Client: An exposed arginine on a strand of my target, a bacterial lipoyl-binding domain-containing protein, meets both chains of an antibody Fv.

The target is: MATEVLLPKLGFSMVEGELAEWLVADGATVEAGAPLFTMESDKSTNEIESPASGTLRILINAGETHPVGTVLGVIG

The starting Fv is: VH: EVQLVQSGAEVKKPGASVKVSCKASGYTFTSSAFYWVRQAPGQGLEWIGEIAPADGTANFNEKFKSRATLTVDTSTSTAYLELSSLRSEDTAVYYCARGISQGYWGQGTLVTVSS VL: DIQMTQSPSSLSASVGDRVTITCKASQNIKKVLAWFQQKPGKAPKGLIRSASLLQSGVPSRFSGSGSGTDFTLTISSLQPEDFATYYCQQAYGFPITFGQGTKVEIK

Backbone model:
């Protein structure tokens, strides 16, 4: 069963955010709670933790802005 | 520009092994997984497995897991598929691809297994 | 394993026709679906990723839609160079699996 990596809502009125950098390479393993990617919002960079342990399959490359809830990758 | 260039065609006898190479250029080699896919003559596409150059993590279609080995050489930006205990049904074109959702494929390597 | 079933297996159409190919997954794969084009003697070429995102350099007559289990590739106005076999592929689960292919022939 795959776990979705979603672009999170970090602020109350936030509707989109920029995926700035993946901290785990495509196809590599990650543990739940480990840093997974960074987001750029208005005035800050936020590290987002992995929701699960497993193999990351990246679906959306870093460097662009996407709506909250966008599936950025899956962990299987 | 992203390019994946594969090694040349191979002719093998049943029971032998083959090692296909895939040299990548035009991007950061460790940033994307490598996928291996084959296509028997007149048939569809079959996923063999994948490997992450960043940490060497490999995952396989169970059909191939006992006979396939995936490796990378980061110093030459090259991925390798080795398939052992070859049979005639392994005759196929073998492709490497950079993360399937990104759309870059090697030109294919024909492996012919004949007695 | 997640099975991917394409319809139709083959079709013939005229230049200018609207062509629709469907792909059904045996379980929910969200939007983790890609479409590939393969011409005889050539490697597959990526057309669509994430169900609807057009790959770079792919003509705008190609479009993709769907989520969950039902997906569609559409060619809005078929051109002679679109003679090819088309494959869908899911990368949501392990193993990665492909549809059986749809051969598009130009009348």
């Amino acid at each position: 069963m795959a776990t979705e990596v979603l672009l999170p809502k970090l602020g109350f009125s936030m509707v989109e955010g920029e995926l700035a950098e993946w901290l785990v390479a495509d196809g590599a393993t990650v543990e739940a709670g480990a840093p997974l990617f960074t987001m750029e919002s208005d005035k800050s960079t936020n590290e987002i933790e992995s929701p699960a342990s497993g193999t990351l399959r990246i679906l959306i490359n870093a460097g662009e802005t996407h709506p909250v809830g966008t599936v950025l990758g899956v962990i299987g | 520009e992203v390019q994946l260039v594969q090694s040349g065609a191979e002719v093998k006898k049943p029971g032998a092994s083959v090692k296909v190479s895939c040299k990548a250029s035009g991007y950061t080699f460790t940033s994307s997984a490598f996928y291996w896919v084959r296509q028997a003559p007149g048939q569809g596409l079959e996923w063999i497995g994948e490997i992450a150059p960043a940490d060497g993590t490999a995952n396989f279609n169970e059909k191939f897991k006992s006979r396939a080995t995936l490796t990378v050489d980061t110093s030459t930006s090259t991925a390798y598929l080795e398939l052992s205990s070859l049979r005639s049904e392994d005759t196929a074109v073998y492709y490497c691809a950079r993360g399937i959702s990104q759309g870059y494929w090697g030109q294919g390597t024909l492996v012919t297994v004949s007695s | 394993d997640i099975q991917m079933t394409q319809s139709p297996s083959s079709l013939s159409a005229s230049v200018g026709d609207r062509v629709t190919i469907t792909c059904k997954a045996s379980q929910n794969i969200k939007k983790v679906l890609a479409w590939f084009q393969q011409k005889p003697g050539k490697a597959p070429k990526g057309l669509i990723r994430s169900a609807s995102l057009l790959q770079s350099g792919v003509p705008s007559r190609f479009s993709g839609s769907g989520s969950g289990t039902d997906f569609t590739l559409t060619i809005s106005s078929l051109q002679p160079e679109d003679f090819a076999t088309y494959y869908c592929q899911q990368a949501y689960g392990f193993p990665i699996t492909f549809g059986q292919g749809t051969k598009v022939e130009i009348k």

Consultant: That is Arg57, and nearby Asp26 hydrogen bonds to CDR-H1. Antibody residues carry H: or L: for the heavy or light chain, target residues have no prefix, and numbering is sequential along each chain. Every structure, and every gain, loss or lack of change, is computed rather than measured.

Client: The first mutant combines H:A33Y and H:D55A. H:Ala33 holds Asp26 through its backbone, while H:Asp55 touches Ala28 and hydrogen bonds to the Thr29 backbone.

Consultant: Predicted affinity decreases, and the complex cannot be modelled reliably. Tyrosine may crowd the Asp26 loop, and alanine cannot keep aspartate's hydrogen bond. Either could be responsible.

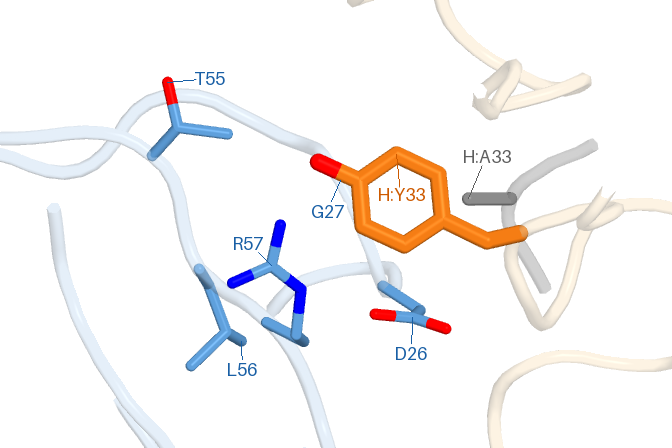
H:A33Y near Asp26, Gly27 and Arg57, with the old side chain gray, the new one orange and target residues blue. These views use one predicted model apiece and draw its polar contacts as dashes; the discussion ignores those that don't recur across predictions.

Client: What about H:T57S with L:I96Y? H:Thr57 rests against Thr29, and L:Ile96 against Arg57.

Consultant: The modelled interaction gets weaker. The binding geometry is uncertain, but serine removes a methyl group, and tyrosine may be too bulky beside Arg57.

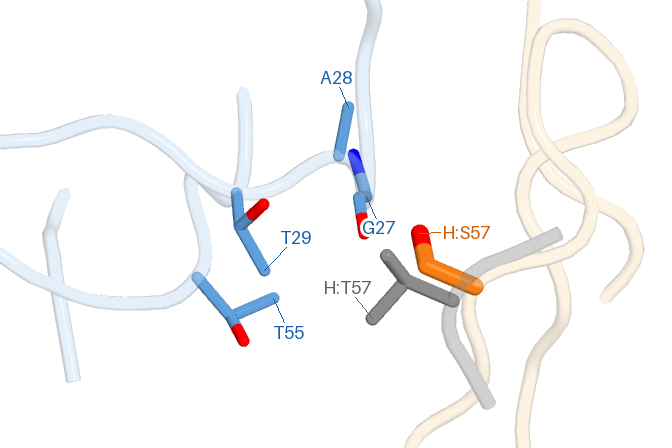
H:T57S near Ala28 and Thr29, laid onto the earlier design's pose.

Client: And H:S32T with H:Y35D? In CDR-H1, the serine hydrogen bonds to Asp26 and the tyrosine to Arg57.

Consultant: That brings a large predicted loss, with no dependable structure. Aspartate complements arginine's charge, but it may be too short to replace tyrosine and could repel Asp26.

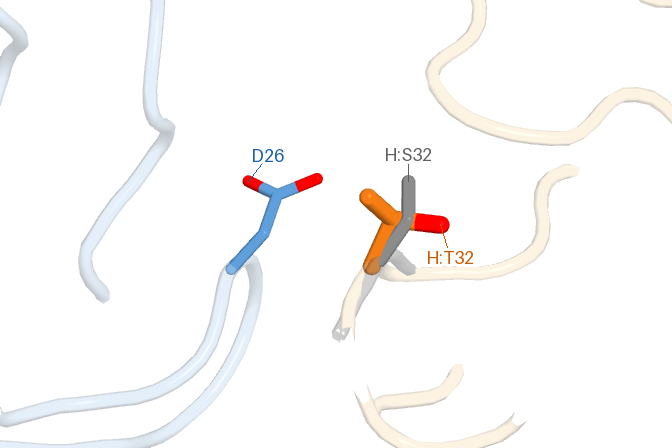
H:S32T beside Asp26, laid onto the earlier design's pose.

Client: In CDR-L3, L:Tyr92 lies against Ala2 and Val74, and L:Phe94 against Arg57. How do L:Y92F and L:F94R fare together?

Consultant: They are predicted to diminish binding. The new contacts are unclear, though placing another positive charge beside Arg57 is a plausible cost.

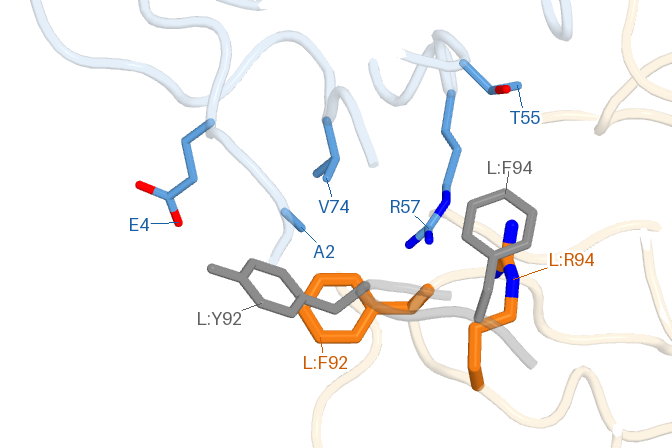
L:Y92F and L:F94R near Ala2, Arg57 and Val74.

Client: Next is H:S31Y with H:E50K. H:Ser31 grazes Asp26, and H:Glu50 in CDR-H2 forms a salt bridge with Arg57.

Consultant: Predicted affinity decreases sharply, and no trustworthy arrangement emerges. Charge reversal probably turns attraction to Arg57 into repulsion, although the tyrosine may contribute.

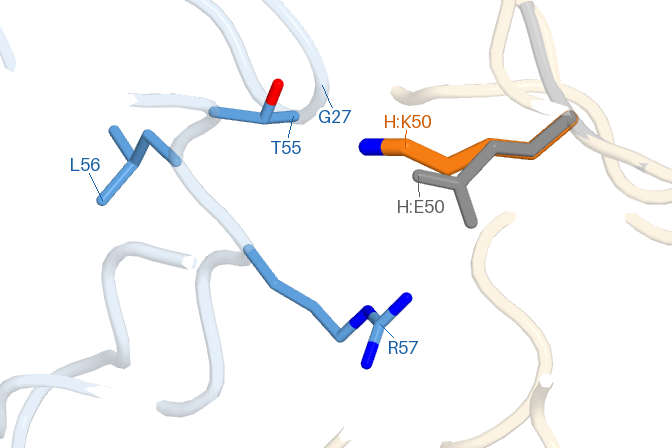
H:E50K near Arg57, laid onto the earlier design's pose.

Client: What happens with H:Q102S and L:V32M? H:Gln102 in CDR-H3 has no consistent partner here, while L:Val32 in CDR-L1 touches Leu59.

Consultant: The result is a predicted loss. Methionine might overfill the space beside Leu59, but the Fv's placement is too uncertain to tell.

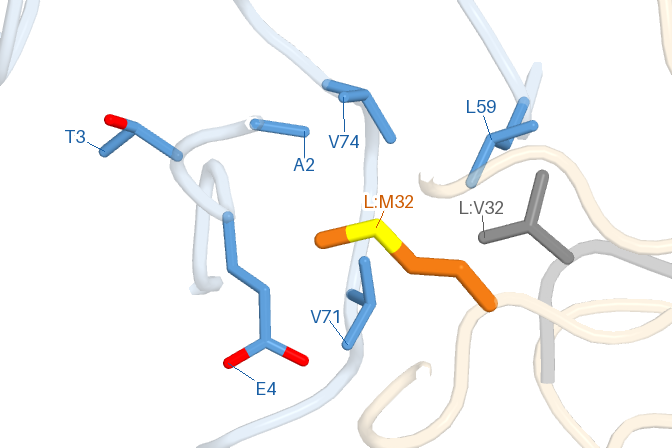
L:V32M near Glu4, Leu59 and Val74.

Client: H:Y35L and L:I96F both alter neighbours of Arg57, the hydrogen-bonding tyrosine and the isoleucine lying against it.

Consultant: Modelled binding weakens, without a well-defined complex. Leucine has no hydroxyl to offer, and a rigid ring may fit poorly in place of L:Ile96.

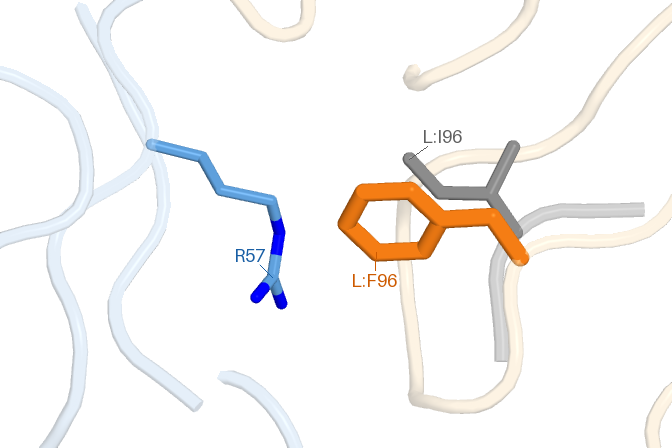
L:I96F beside Arg57.

Client: How about L:K30G with L:F94L? The CDR-L1 lysine lies against Glu4, and the phenylalanine against Arg57.

Consultant: Predicted affinity increases, so this mutant replaces the starting design as the current lead. Both new residues only brush those partners. L:Lys31 gains a backbone hydrogen bond to Glu4, L:Val32 meets Glu4, and L:Ser50 bonds to the Val71 backbone. Arg57 loses its salt bridge with H:Glu50 and its contacts with L:Gly93 and L:Ile96. Smaller side chains may let the light chain settle differently, but neither substitution can be credited alone.

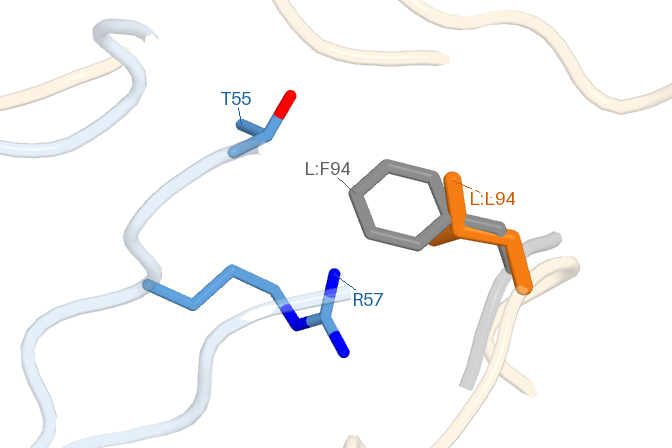
L:F94L near Thr55 and Arg57.

Client: On that background come L:R49S and L:Y92I. The framework arginine skims Leu59, Ile60 and Glu64. The tyrosine now touches Ala2 and bonds to its backbone, while its own backbone bonds to Arg57.

Consultant: This gives a large predicted gain, and both carry forward. L:Ser49 lightly touches Leu59 and Ile60, and L:Ile92 nestles against Ala2 and Val74. H:Ser31, H:Ser32 and H:Ala33 gain hydrogen bonds to Asp26, while H:Gln102 loses one to Asn61. Less bulk against these nonpolar patches may let both chains seat better.

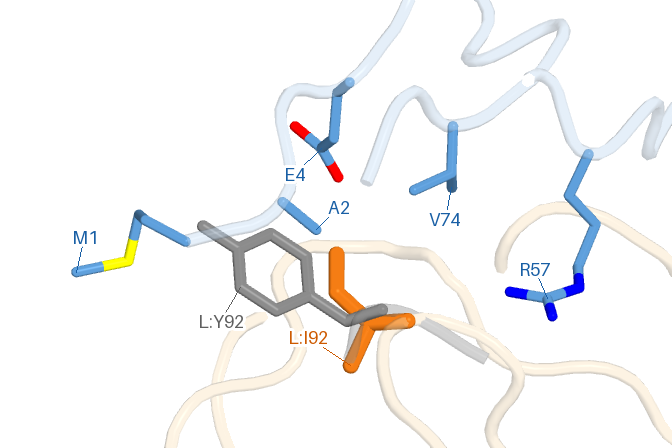
L:Y92I near Ala2, Arg57 and Val74.

Client: What does L:Q55N do alone? This CDR-L2 glutamine has no persistent target contact.

Consultant: It is predicted to boost binding and joins the current lead. Asparagine makes no lasting contact either, so the contacts do not explain the gain.

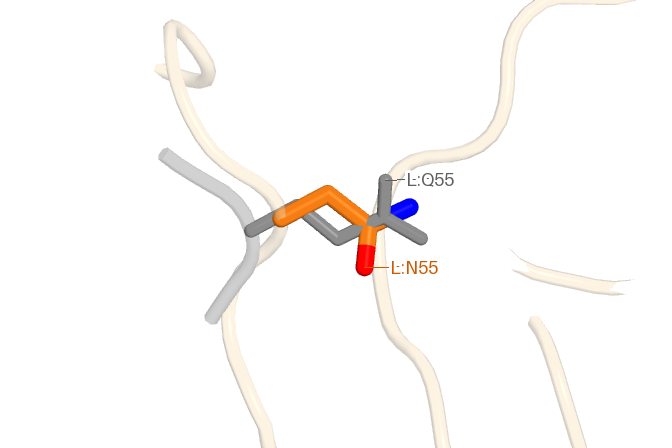
L:Q55N, with no target residue close enough to draw.

Client: And L:V32M with L:L53Y? The valine now sits against Glu4, Leu59 and Val74, and the CDR-L2 leucine against Ile60 and His66.

Consultant: The modelled interaction gets much weaker. Both positions keep their partners, and tyrosine adds a hydrogen bond to Glu64. However, the backbone bonds from H:Gln102 to Asn61 and L:Lys31 to Glu4 disappear, and L:Ile92 leaves Val74. The larger side chains may push their neighbours off the target.

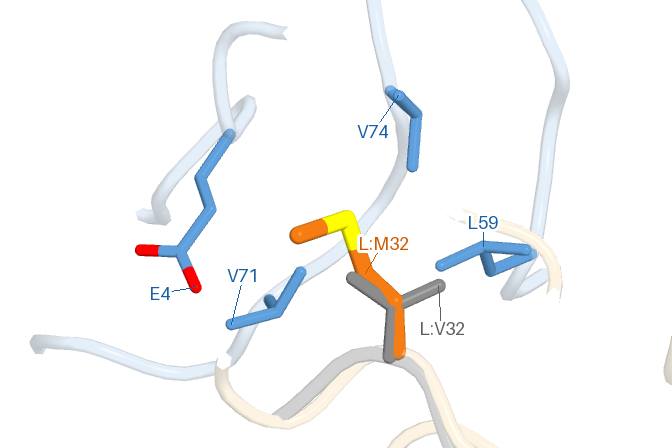
L:V32M among Glu4, Leu59, Val71 and Val74.

Client: In the current lead, H:Gln102 touches Ile60 and hydrogen bonds with Asn61, using the backbone of each residue. What about H:Q102I?

Consultant: Predicted affinity decreases. Isoleucine rests against Asn61, without the hydrogen bonds or the Ile60 contact. This loop seems to suit a flexible, polar amide better than a branched hydrocarbon.

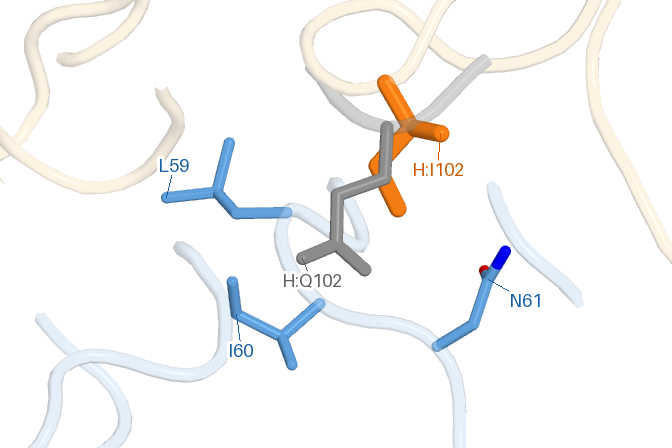
H:Q102I near Leu59, Ile60 and Asn61.

Client: L:Ser56 in CDR-L2 only just reaches Glu64. What follows from L:S56R?

Consultant: Predicted affinity is essentially unchanged, so serine stays. Arginine forms a salt bridge with Glu64, but the cost of shedding water and ordering a long side chain may cancel the benefit.

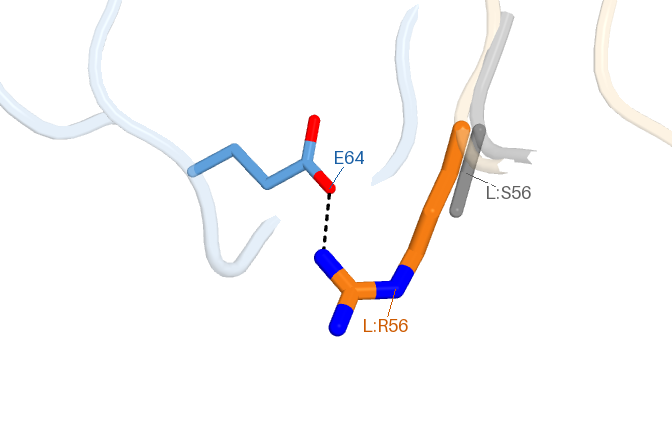
L:S56R beside Glu64.

Client: Then there is H:T30I with H:S31W. The threonine grazes Ala25, and the serine shares a backbone-to-backbone hydrogen bond with Asp26.

Consultant: The pair is predicted to diminish binding. Isoleucine finds no regular partner. Tryptophan keeps the backbone bond and spreads over Trp22, Leu23 and Ala25, but H:Ser32 and H:Ala33 lose hydrogen bonds to Asp26. The added surface may come at the price of displacing CDR-H1.

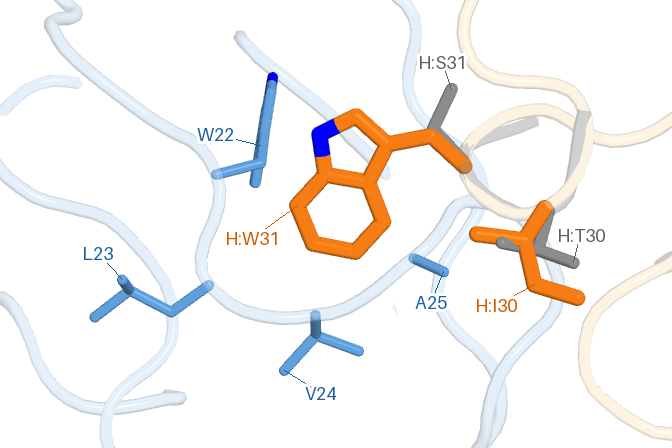
H:S31W and H:T30I near Trp22, Leu23 and Ala25.

Client: What about L:A51V, at a CDR-L2 alanine with no stable target contact?

Consultant: Modelled binding stays about level, and alanine is retained. Valine also fails to engage the target, which probably explains the indifference.

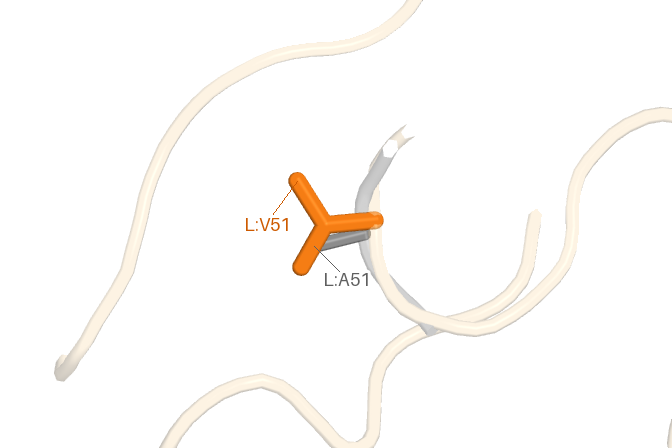
L:A51V, with no target residue near enough to show.

Client: How do L:S49R and L:I92M fare? The serine brushes Leu59 and Ile60, and the isoleucine sits against Ala2 and Val74.

Consultant: There is a large predicted loss. The restored arginine bonds to the Leu59 backbone, as does H:Gln102. Methionine touches Met1, Ala2 and Glu4, with a backbone bond to Ala2. Meanwhile, H:Tyr35 loses a hydrogen bond to Asp26, H:Ser101 leaves Leu59, and H:Gln102 leaves Ile60. Longer light-chain side chains may disturb the heavy chain's fit, though their separate effects are unknown.

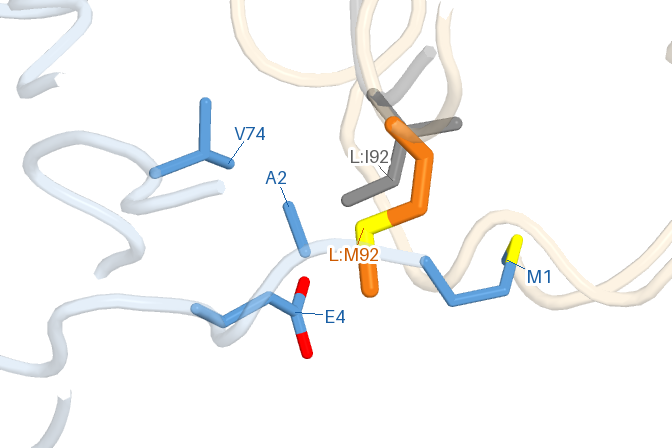
L:I92M near Met1, Ala2, Glu4 and Val74.

Client: And H:S32Y with L:I96E? The serine hydrogen bonds to Asp26, and the isoleucine again lies against Arg57 in the current lead.

Consultant: Predicted affinity decreases steeply. L:Glu96 forms a salt bridge with Arg57, and the L:Ile92 backbone bonds to it too. But Arg57 loses contact with H:Ile100 and its bridge to H:Glu50, which the current lead has regained. Tyrosine merely skims Asp26 and Asn61, and H:Ala33 loses its bond to the Asp26 backbone. The new acid may just compete with the old one, while the ring may unseat CDR-H1.

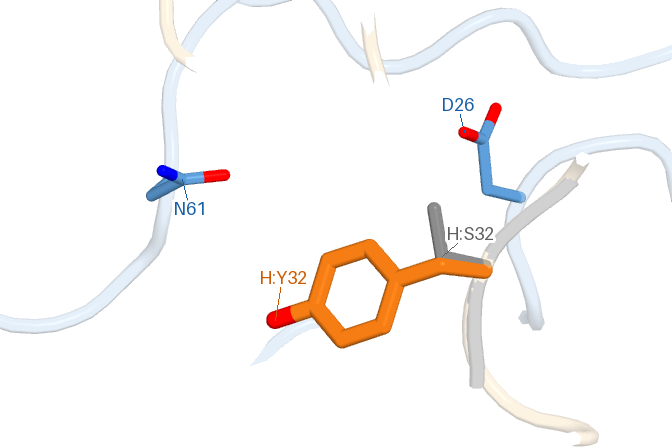
H:S32Y near Asp26 and Asn61.

Client: What of H:S32T with L:S56T? The first serine bonds to Asp26, and the second has only a glancing contact with Glu64.

Consultant: The modelled interaction gets weaker. L:Thr56 hydrogen bonds to Glu64, but H:Thr32 hardly meets Asp26, and H:Ala33 loses its bond to that residue's backbone. Even an extra methyl group may be too much beside Asp26.

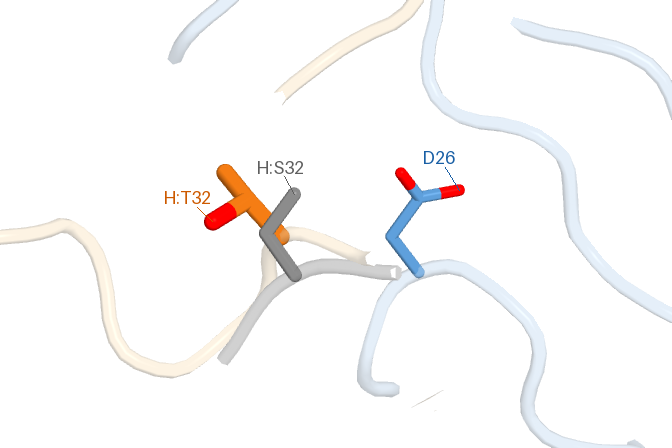
H:S32T beside Asp26.

Client: Which design comes out best overall?

Consultant: The one carrying L:K30G, L:R49S, L:Q55N, L:Y92I and L:F94L, with the heavy chain unchanged. Its predicted affinity is far above that of the starting design, and its interface is modelled with confidence.

Its sequence is: VH: EVQLVQSGAEVKKPGASVKVSCKASGYTFTSSAFYWVRQAPGQGLEWIGEIAPADGTANFNEKFKSRATLTVDTSTSTAYLELSSLRSEDTAVYYCARGISQGYWGQGTLVTVSS VL: DIQMTQSPSSLSASVGDRVTITCKASQNIGKVLAWFQQKPGKAPKGLISSASLLNSGVPSRFSGSGSGTDFTLTISSLQPEDFATYYCQQAIGLPITFGQGTKVEIK

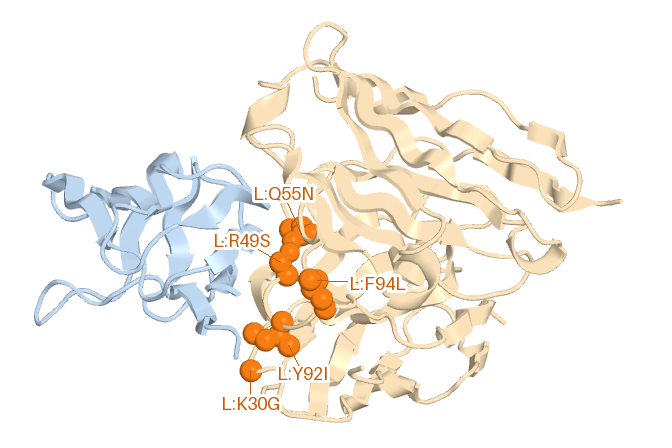
The final complex, with the target pale blue, the binder pale orange and side chains that differ from the start as orange spheres.

Client: So what does this target want from a binder?

Consultant: The predictions favor a close fit around Asp26, using the backbones of H:Ser31 and H:Ala33 and the hydroxyls of H:Ser32 and H:Tyr35. For Arg57, they favor the acid H:Glu50, the L:Ala91 backbone and aliphatic neighbours at H:Ile100 and L:Ile96. Polar H:Gln102 suits Ile60 and Asn61, while L:Lys31 and L:Ser50 supply hydrogen bonds to Glu4 and Val71.

Modest aliphatic side chains at L:Val32, L:Leu53 and L:Ile92 cover Ala2, Leu59, Ile60 and Val74. The predictions also prefer the smaller L:Gly30, L:Ser49 and L:Leu94, though each is seen only in a paired substitution, and L:Asn55 for unclear reasons.

They argue against bulkier residues in CDR-H1, long side chains at L:32, L:49 and L:92, and positive charge beside Arg57. Above all, they disfavor new contacts that come at the expense of existing hydrogen bonds to Asp26 or Asn61.